# Side-chain changes at a nanobody interface with YxjI

A tyrosine on one strand of YxjI, a protein from the Bacillaceae, lay against the second complementarity-determining region (CDR2) of the starting nanobody. Structure-based predictions, rather than experiments, provided all the complexes and binding effects described here.

Target sequence: MTTFYMRQKVFSLGEKFTVFDHNEQPKYTVQGSFMQIPKQFTIYNETNQAVGTITKKMLSLLPTFYVSVDDFEEILIQKAFTFFKTRFDIHAENIHIVGDILDKYFEVHGPSGVIAYVEEKWFTWGDTYAIDVADERYEALVISLIVAIDFAKAQQN

Starting nanobody: QVQLQESGGGLVQAGGSLRLSCAASGITVSKNPVAWYRQTPGKQRERIAIISSTGSTMYVDSVKGRFTISRDDAKNTMYLQMNSLIPEDTAVYYCNLIEPQNGEPQHFWGRGTQVTVSS

Structure prediction before any mutation:
């Protein structure tokens, strides 16, 4: 397993930020679209290859986000309202969350078991996701999913 | 009151085996994620093995295939079976339990147990 760190809530239109490993080495870069419709984030690896895409669905009753990573099913994140509170639903056939993405700890599970542990931690540079990924084949998927979750949590309504 | 107590550390020759134990009181190991960390002087504590609340396991590459994390619900104890030990495994080993409560996860730690692998 490999550990990655990603700062929370550091988005602006066209802004770019970096995902680091435990040795503070840059591993992934996230780039938001500027003036594009629909709003999109692209995740790049160390060789500047696009490995994941998050797209906000246009005209939807509930805020909806698509996560697309090569070799994996597309994941849909949807803001939903229950009788008592707002929640986010993750729609996927083979990927599910154990816990709640609104909490400071949750797990990402695939068909063969846990593929990531995610914990929100406080550091002197700001609130940060600490992300333990089972192996490198899941890195792009998990990083893209966490970016999408962070973006979805930052949206109003 | 939650307490974690490690045992089973010591001196062992390369190629040998050790089994670490971590007895828990005040909390159940079966409902919570539990992990083993290790720390060498001058470095940060590294999580080397974790077992989820559902029983799935994950290991760092340097110990995969040699170490096995497990738990015994009846004894409320977690274990680390360490086989094929090498000098690079020399460290202080800590057990860790995560109570993933709504809002704020809590981490509980043992005091640590020294493992020394001689060549």
């Amino acid at each position: 397993m490999t550990t990655f760190y990603m700062r929370q809530k550091v988005f602006s239109l066209g802004e770019k930020f970096t995902v680091f490993d435990h040795n503070e080495q840059p591993k992934y870069t996230v780039q938001g679209s500027f003036m594009q419709i629909p709003k999109q984030f692209t995740i790049y690896n160390e060789t500047n290859q696009a490995v994941g895409t998050i797209t906000k669905k246009m005209l939807s009753l509930l805020p909806t986000f698509y996560v697309s990573v090569d070799d994996f099913e597309e994941i849909l994140i949807q803001k939903a309202f229950t009788f008592f509170k707002t929640r986010f639903d993750i729609h996927a056939e083979n990927i599910h969350i154990v816990g709640d993405i609104l909490d400071k700890y949750f797990e990402v599970h695939g068909p063969s078991g846990v593929i990531a542990y995610v914990e929100e931690k406080w550091f002197t540079w700001g609130d940060t996701y600490a992300i333990d990924v089972a192996d490198e084949r899941y890195e792009a998927l998990v990083i893209s999913l966490i970016v999408a979750i962070d973006f979805a949590k930052a949206q109003q309504n | 009151q939650v307490q974690l107590q490690e045992s089973g550390g010591g001196l062992v020759q390369a190629g040998g085996s050790l089994r670490l134990s971590c007895a828990a009181s005040g909390i159940t190991v079966s409902k919570n994620p539990v992990a083993w960390y290790r720390q060498t002087p001058g470095k940060q504590r590294e999580r080397i093995a974790i077992i989820s609340s559902t029983g799935s396991t994950m290991y760092v590459d340097s110990v995969k295939g040699r170490f096995t994390i497990s738990r015994d619900d009846a004894k409320n104890t977690m274990y680390l079976q360490m086989n094929s030990l090498i000098p690079e495994d020399t460290a202080v080993y800590y057990c860790n339990l995560i109570e993933p409560q709504n809002g704020e996860p809590q981490h509980f730690w043992g005091r640590g147990t020294q493992v020394t692998v001689s060549s």

Residues were numbered sequentially along each chain, without an antibody numbering scheme. The target's tyrosine, Tyr117, was contacted by binder Ile50, Ser52 and Met58. Nearby, binder Tyr59 formed a backbone hydrogen bond with target Met1, and framework Arg47 paired with target Asp132. CDR3 lay over target Lys104, Tyr105 and Glu119. All changes were made in the binder, and each mutant was built from and compared with the incumbent, the best design at that point.

## 1. V29I, E104D, P105H

Following V29I, E104D and P105H, the complex showed greatly impaired predicted binding. In CDR3, Glu104 had formed a salt bridge with target Lys104, and Pro105 had rested against target Lys104, Tyr105 and Glu119. Val29, in CDR1, had made no stable contact. The mutant could not be placed reliably, so the loss could not be traced to one change.

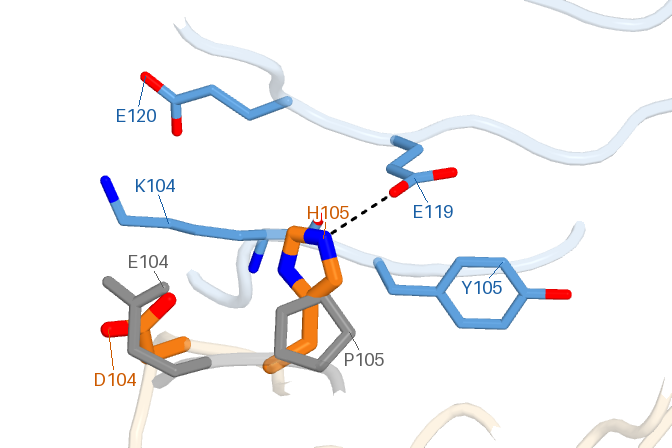
P105H and E104D are shown near target Lys104, Tyr105 and Glu119, with old side chains gray, new ones orange and target residues blue. Only one of the repeated predictions is pictured each time, with dashes for its possible hydrogen bonds; some don't hold up in repeat predictions, and the text doesn't count them.

## 2. S53Q, S56N, G103T

S53Q, S56N and G103T were predicted to make a much looser binder, with no dependable binding geometry. Ser56, in CDR2, had fitted against target Gly113 and Val114 and hydrogen-bonded to the Val114 backbone, a close approach that may favor a small side chain. Ser53 and CDR3 Gly103 had only grazed the target.

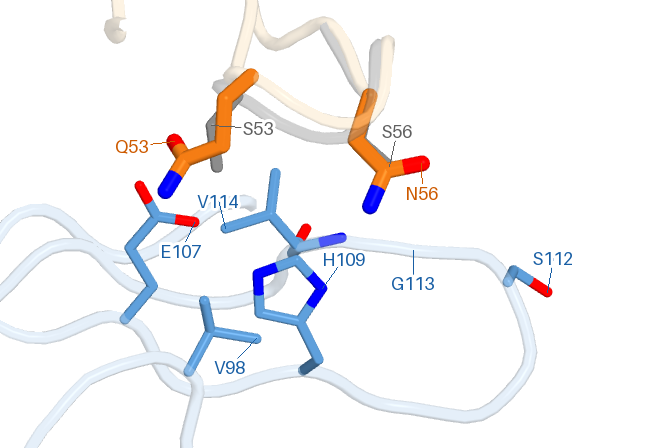
S56N and S53Q are overlaid on the incumbent's pose near target Glu107, Gly113 and Val114.

## 3. I51T, E104D, P105I

Relative to the incumbent, the I51T, E104D, P105I mutant was expected to bind about equally well. The shorter Asp104 preserved the salt bridge with target Lys104, and Ile105 covered the same target residues as proline. Thr51, like isoleucine, only brushed target Tyr117. The contacts were essentially conserved, and the starting design was retained.

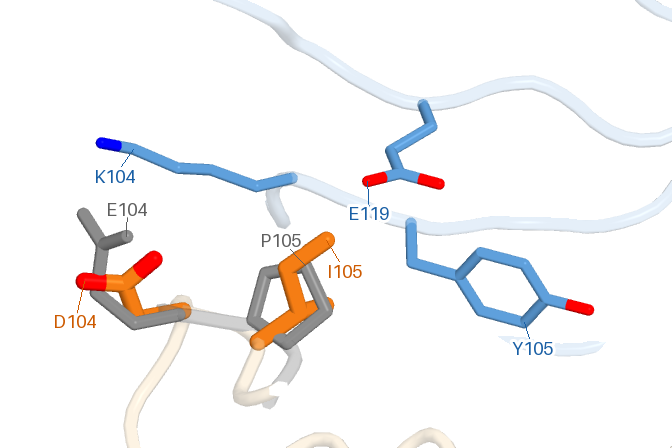
P105I and E104D are shown beside target Lys104, Tyr105 and Glu119.

## 4. N102G, P105H

The N102G, P105H form gripped the target far less tightly in the prediction. Asn102, in CDR3, had lacked a stable contact, whereas Pro105 had lain against target Lys104, Tyr105 and Glu119. Adding a glycine while removing a proline may have loosened the loop in this background, but the modelled complex was too uncertain to show it.

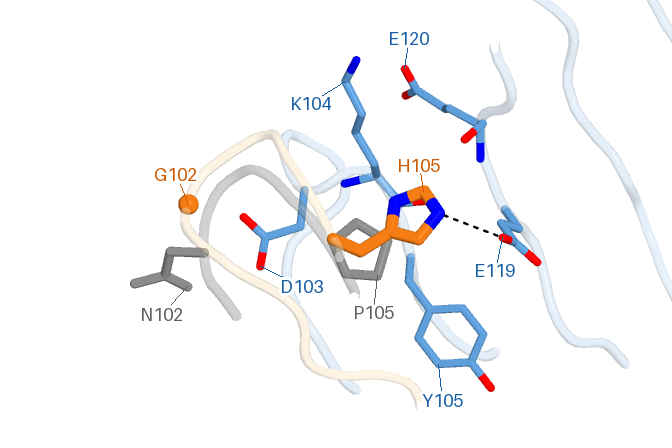
P105H and N102G are shown with target Asp103, Lys104, Tyr105 and Glu119.

## 5. P33L, S56V

With P33L and S56V engineered into the binder, the target was expected to find it a much looser partner. Pro33, in CDR1, had packed against target Tyr105, and leucine is bulkier and less constrained. Valine at 56 lacked the hydroxyl needed to hydrogen-bond to the target Val114 backbone. Either could have contributed, and no reliable placement emerged.

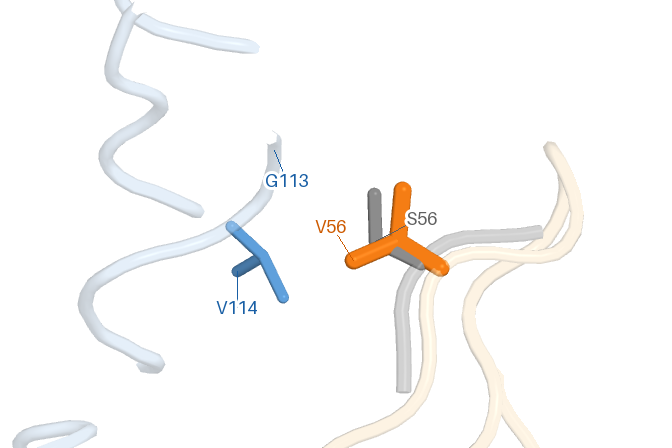
S56V is superimposed on the incumbent's pose beside target Gly113 and Val114.

## 6. I50T, E104S, H107F

Together, I50T, E104S and H107F severely compromised predicted affinity and left the binding mode unresolved. Threonine offered less nonpolar surface than Ile50 had presented to target Met1 and Tyr117. Serine removed the charge paired with target Lys104, and phenylalanine could not replace the hydrogen bond from CDR3 His107 to target Glu119.

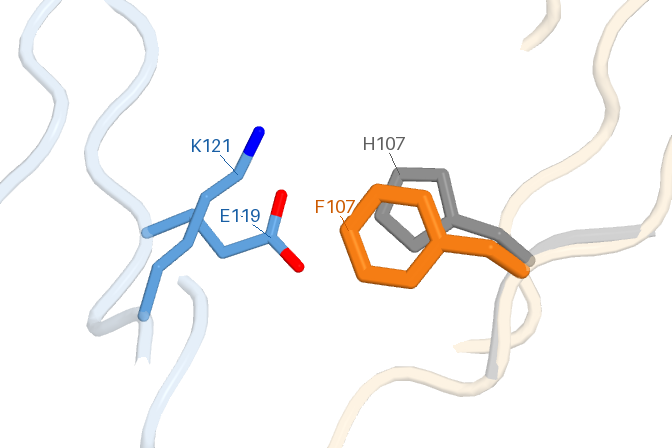
H107F is laid onto the incumbent's pose near target Glu119 and Lys121.

## 7. S53N, G103D

After S53N and G103D, modelled binding was greatly impaired, and the nanobody's position was uncertain. Ser53 had lightly touched target Val98 and Glu107, and Gly103 had skimmed target Asp103 and Lys104. These slight contacts did not explain the loss, although CDR3 may need the backbone freedom of glycine at 103.

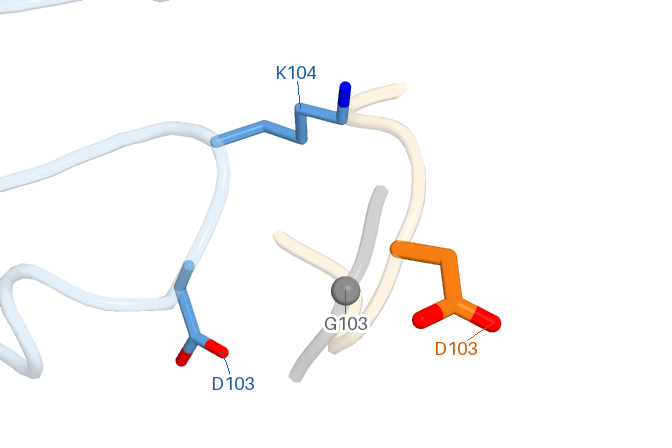
G103D is shown next to target Asp103 and Lys104.

## 8. E99Y, E104D, P105H

E99Y, E104D and P105H likely made the nanobody a tighter binder, and this mutant became the incumbent. His105 kept the packing that proline had provided and added hydrogen bonds to target Glu119 and the backbone of target Asp103 and Lys104. Unlike proline, histidine has both a backbone NH and a polar ring to offer. Binder Asn102 also gained a hydrogen bond to target Asp103, and Arg47 a salt bridge with target Glu119. Asp104 gave up the salt bridge with target Lys104, and Ile50 lost contact with target Met1.

Mutant 1 had also carried E104D and P105H, so their effect depended on the accompanying change. Neither Glu99 nor Tyr99 contacted the target steadily, suggesting that any contribution from E99Y was indirect, perhaps through loop shape or reduced negative charge near an acidic surface.

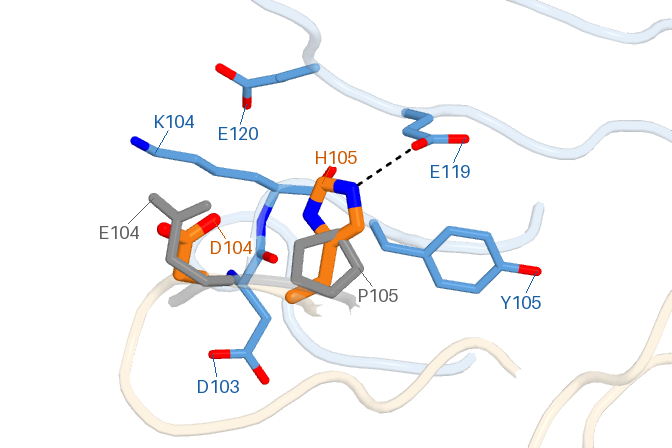
P105H and E104D are shown with target Asp103, Lys104, Tyr105 and Glu119.

## 9. I50W, T54Y

Compared with the new incumbent, the I50W, T54Y mutant was predicted to bind far worse. Ile50 had packed against target Tyr117, and Thr54 against target His109. Large aromatic rings at these CDR2 positions may have crowded the surface, though no trustworthy complex was available to confirm a clash.

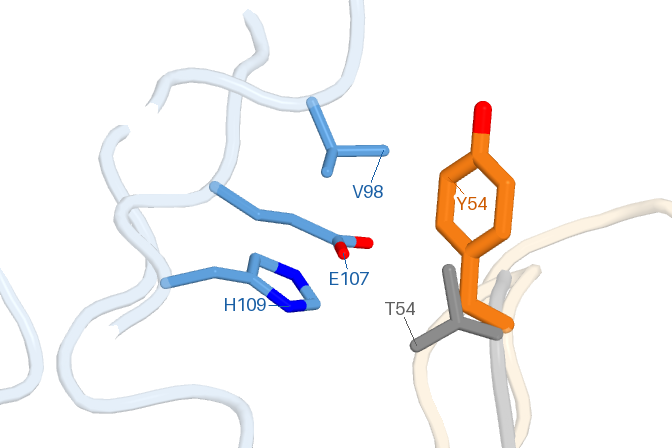
T54Y is overlaid on the incumbent's pose near target Val98, Glu107 and His109.

## 10. Q101T, N102G

The Q101T, N102G form was predicted to grip the target more tightly and was carried forward. Thr101 lost glutamine's slight contact with target Asp103, and Gly102 only brushed that residue, to which Asn102 had hydrogen-bonded. Also lost were binder Arg47's salt bridge with target Glu119, Ser56's backbone hydrogen bond to target Tyr117 and Pro100's packing on target Tyr105. The contacts therefore did not explain the gain. Glycine may have eased the CDR3 turn, but N102G had also been present in the much weaker mutant 4, so any benefit depended on context.

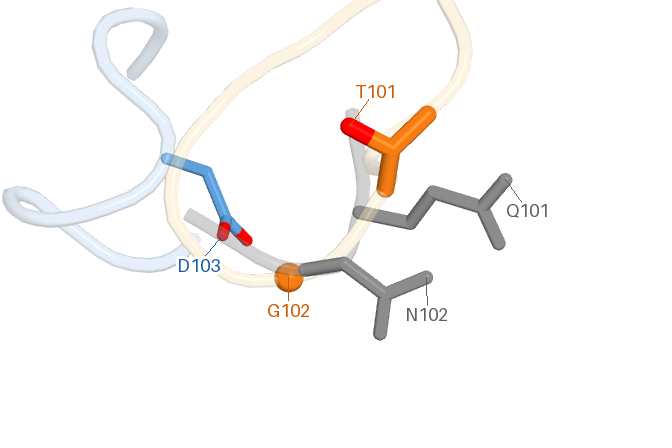
N102G and Q101T are shown beside target Asp103.

## 11. T101Q, G102D, H105P

With T101Q, G102D and H105P, the binder became a much looser predicted partner for the target. Pro105 still packed against target Lys104, Tyr105 and Glu119 but made none of histidine's hydrogen bonds. Binder Gly103 switched its backbone hydrogen bond from target Asp103 to Lys104, while Gln101 and Asp102 made no lasting contacts. The result was consistent with a role for the His105 bonds, without isolating it.

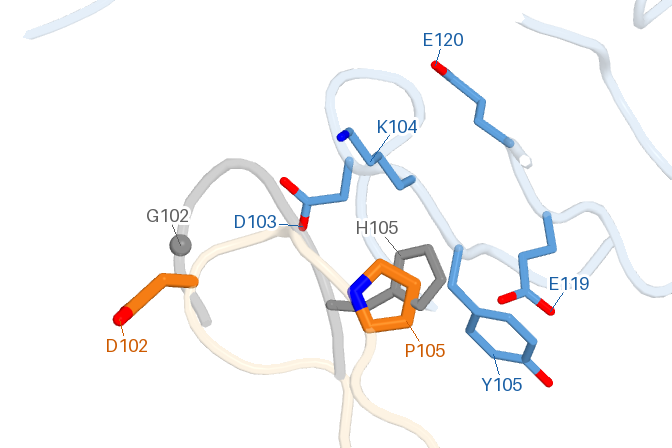
H105P and G102D are shown with target Asp103, Lys104, Tyr105 and Glu119.

## 12. I50F, M58F, H105R

The I50F, M58F and H105R changes sharply reduced computed affinity, and no credible docking remained. Met58, in CDR2, had nestled among target Met1, Val114 to Tyr117 and Asp132 to Ala134. Rigid rings there and at 50 may have fitted poorly against target Tyr117. Arginine could in principle pair with target Glu119, but it is much longer than histidine.

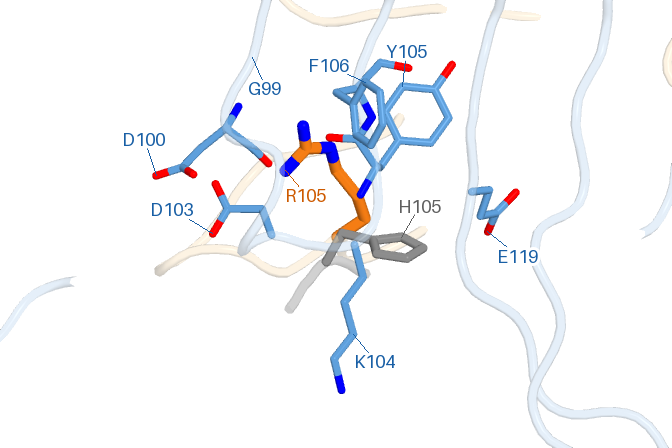
H105R is superimposed on the incumbent's pose near target Asp103, Lys104, Tyr105 and Glu119.

## 13. T57I, M58A, Y59R

Following T57I, M58A and Y59R, the modelled complex showed greatly impaired binding. Of methionine's broad footprint, Ala58 retained only target Tyr117. Arg59 kept the backbone hydrogen bond with target Met1, and Ile57 lost a marginal contact with target Val114. Binder Ser56 lost its hold on target Gly113 and the Val114 backbone, and His105 its backbone pairing with target Asp103. New bonds from Arg47 to target Glu119 and from Ser53 to target Glu107 did not compensate. Lost packing at 58 was the most plausible cause.

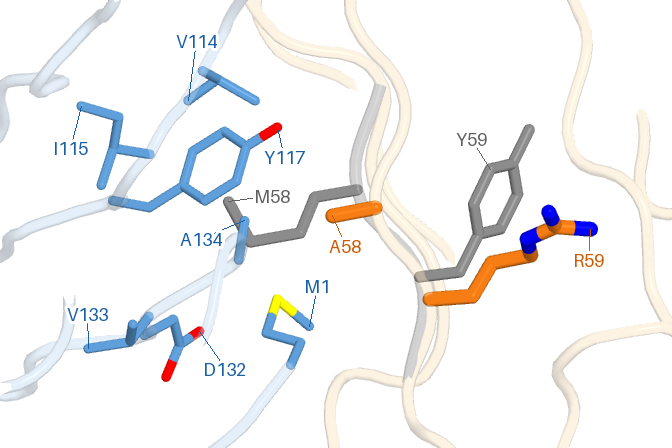
M58A and Y59R are shown with target Met1, Val114, Tyr117, Val133 and Ala134.

## 14. M58Y, G102R

M58Y and G102R were expected to yield a far looser binder, whose orientation could not be established. Tyrosine, like phenylalanine, may have been unable to follow the contours that flexible Met58 filled between target Met1, Val114 and Tyr117. Arginine also added bulk and charge where Gly102 had just grazed target Asp103.

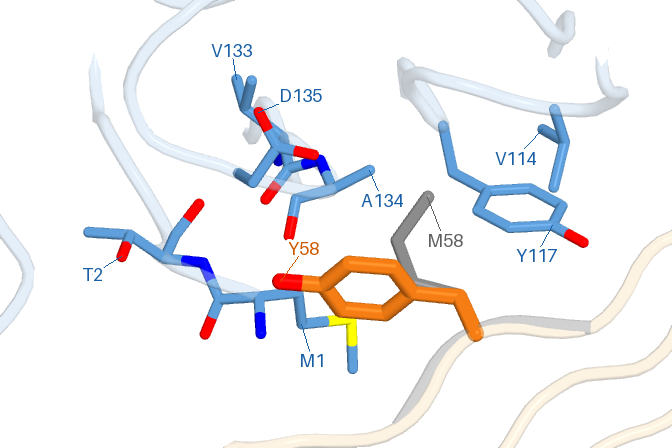
M58Y is laid onto the incumbent's pose among target Met1, Val114, Tyr117 and Val133.

## 15. G103E, D104E

Relative to the incumbent, the G103E, D104E mutant probably bound far worse, according to a prediction that gave no settled geometry. The Gly103 backbone had hydrogen-bonded to target Asp103, and Asp104 had lightly touched target Leu102, Asp103 and Lys104. Glu104 had been accommodated in the starting design, which pointed tentatively to position 103, where threonine and aspartate had also accompanied large losses.

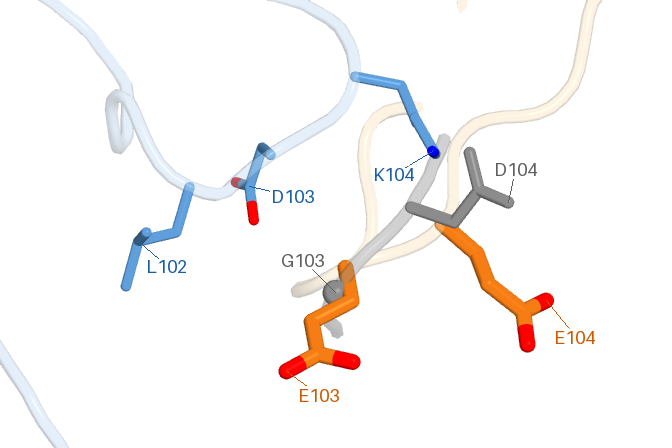
G103E and D104E are shown near target Leu102, Asp103 and Lys104.

## 16. I50R, I51D

The I50R, I51D form was computed to hold the target far less tightly and had no well-defined placement. Arginine put a charge where Ile50 had made nonpolar contact with target Tyr117. Ile51 had scarcely reached that tyrosine, but this position usually faces the nanobody core, where aspartate could destabilize CDR2.

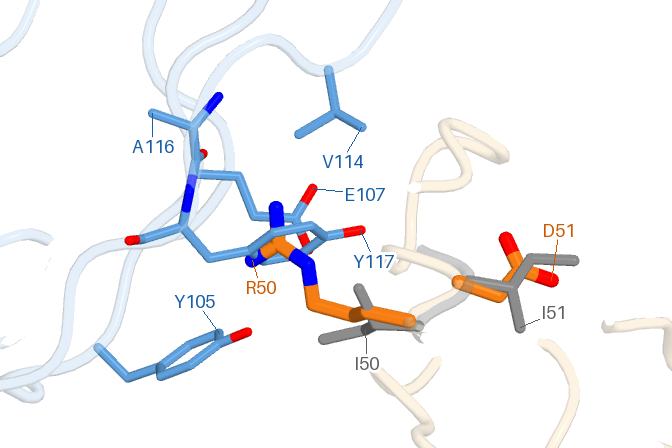
I50R and I51D are overlaid on the incumbent's pose near target Tyr105, Val114 and Tyr117.

## 17. T54N, D104L

With T54N and D104L introduced, the target was predicted to find the binder a much looser partner. Asparagine removed the branched side chain that Thr54 had rested on target His109, and leucine placed a nonpolar group near charged target Asp103 and Lys104. The modelled arrangement was too doubtful to separate these effects.

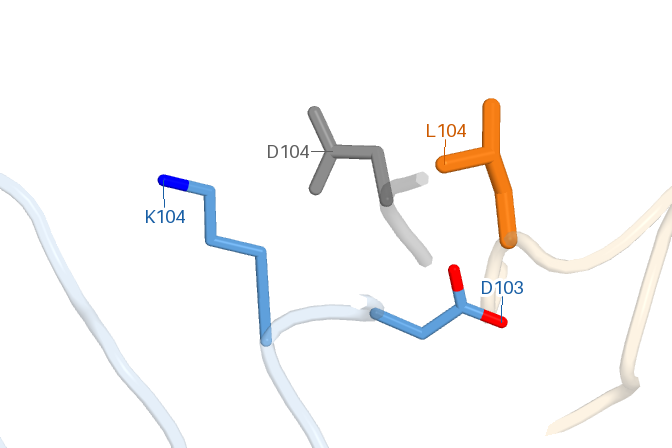
D104L is shown beside target Asp103 and Lys104.

## Final design and interface preferences

Mutant 10 was the best design overall, differing from the start by E99Y, Q101T, N102G, E104D and P105H, all in CDR3. Its predicted binding was far better than that of the starting nanobody, and its interface was modelled with moderate confidence.

Final nanobody: QVQLQESGGGLVQAGGSLRLSCAASGITVSKNPVAWYRQTPGKQRERIAIISSTGSTMYVDSVKGRFTISRDDAKNTMYLQMNSLIPEDTAVYYCNLIYPTGGDHQHFWGRGTQVTVSS

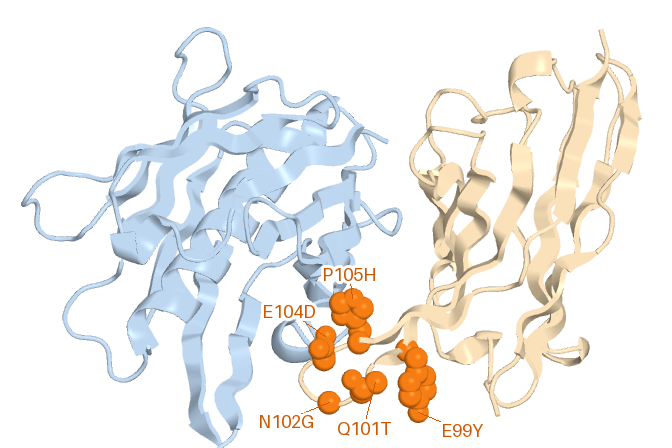
The whole final complex is shown with the target pale blue, the binder pale orange and the side chains that differ from the start as orange spheres.

Because changes were always combined, preferences at single positions remained inferences. Around target Met1, Val114 and Tyr117, the predictions favored the original CDR2: flexible, nonpolar Met58, aliphatic Ile50, a small hydroxyl at Ser56 and compact Thr54 against target His109. The binder backbone at 59 paired with target Met1, and Arg47 supplied a positive charge for target Asp132.

Along target Asp103 to Tyr105 and Glu119, the predictions favored histidines at binder 105 and 107 for hydrogen bonding, glycine at 103, and Pro33 and Ile98 against the target Tyr105 ring. His105 was favored in combination with Tyr99 and Asp104, and Thr101 with Gly102 improved that background, while a salt bridge from position 104 was dispensable. The predictions argued against aromatic, polar or charged replacements for Ile50, rings or truncation at 58, larger residues at 56 and any of the side chains tried at 103.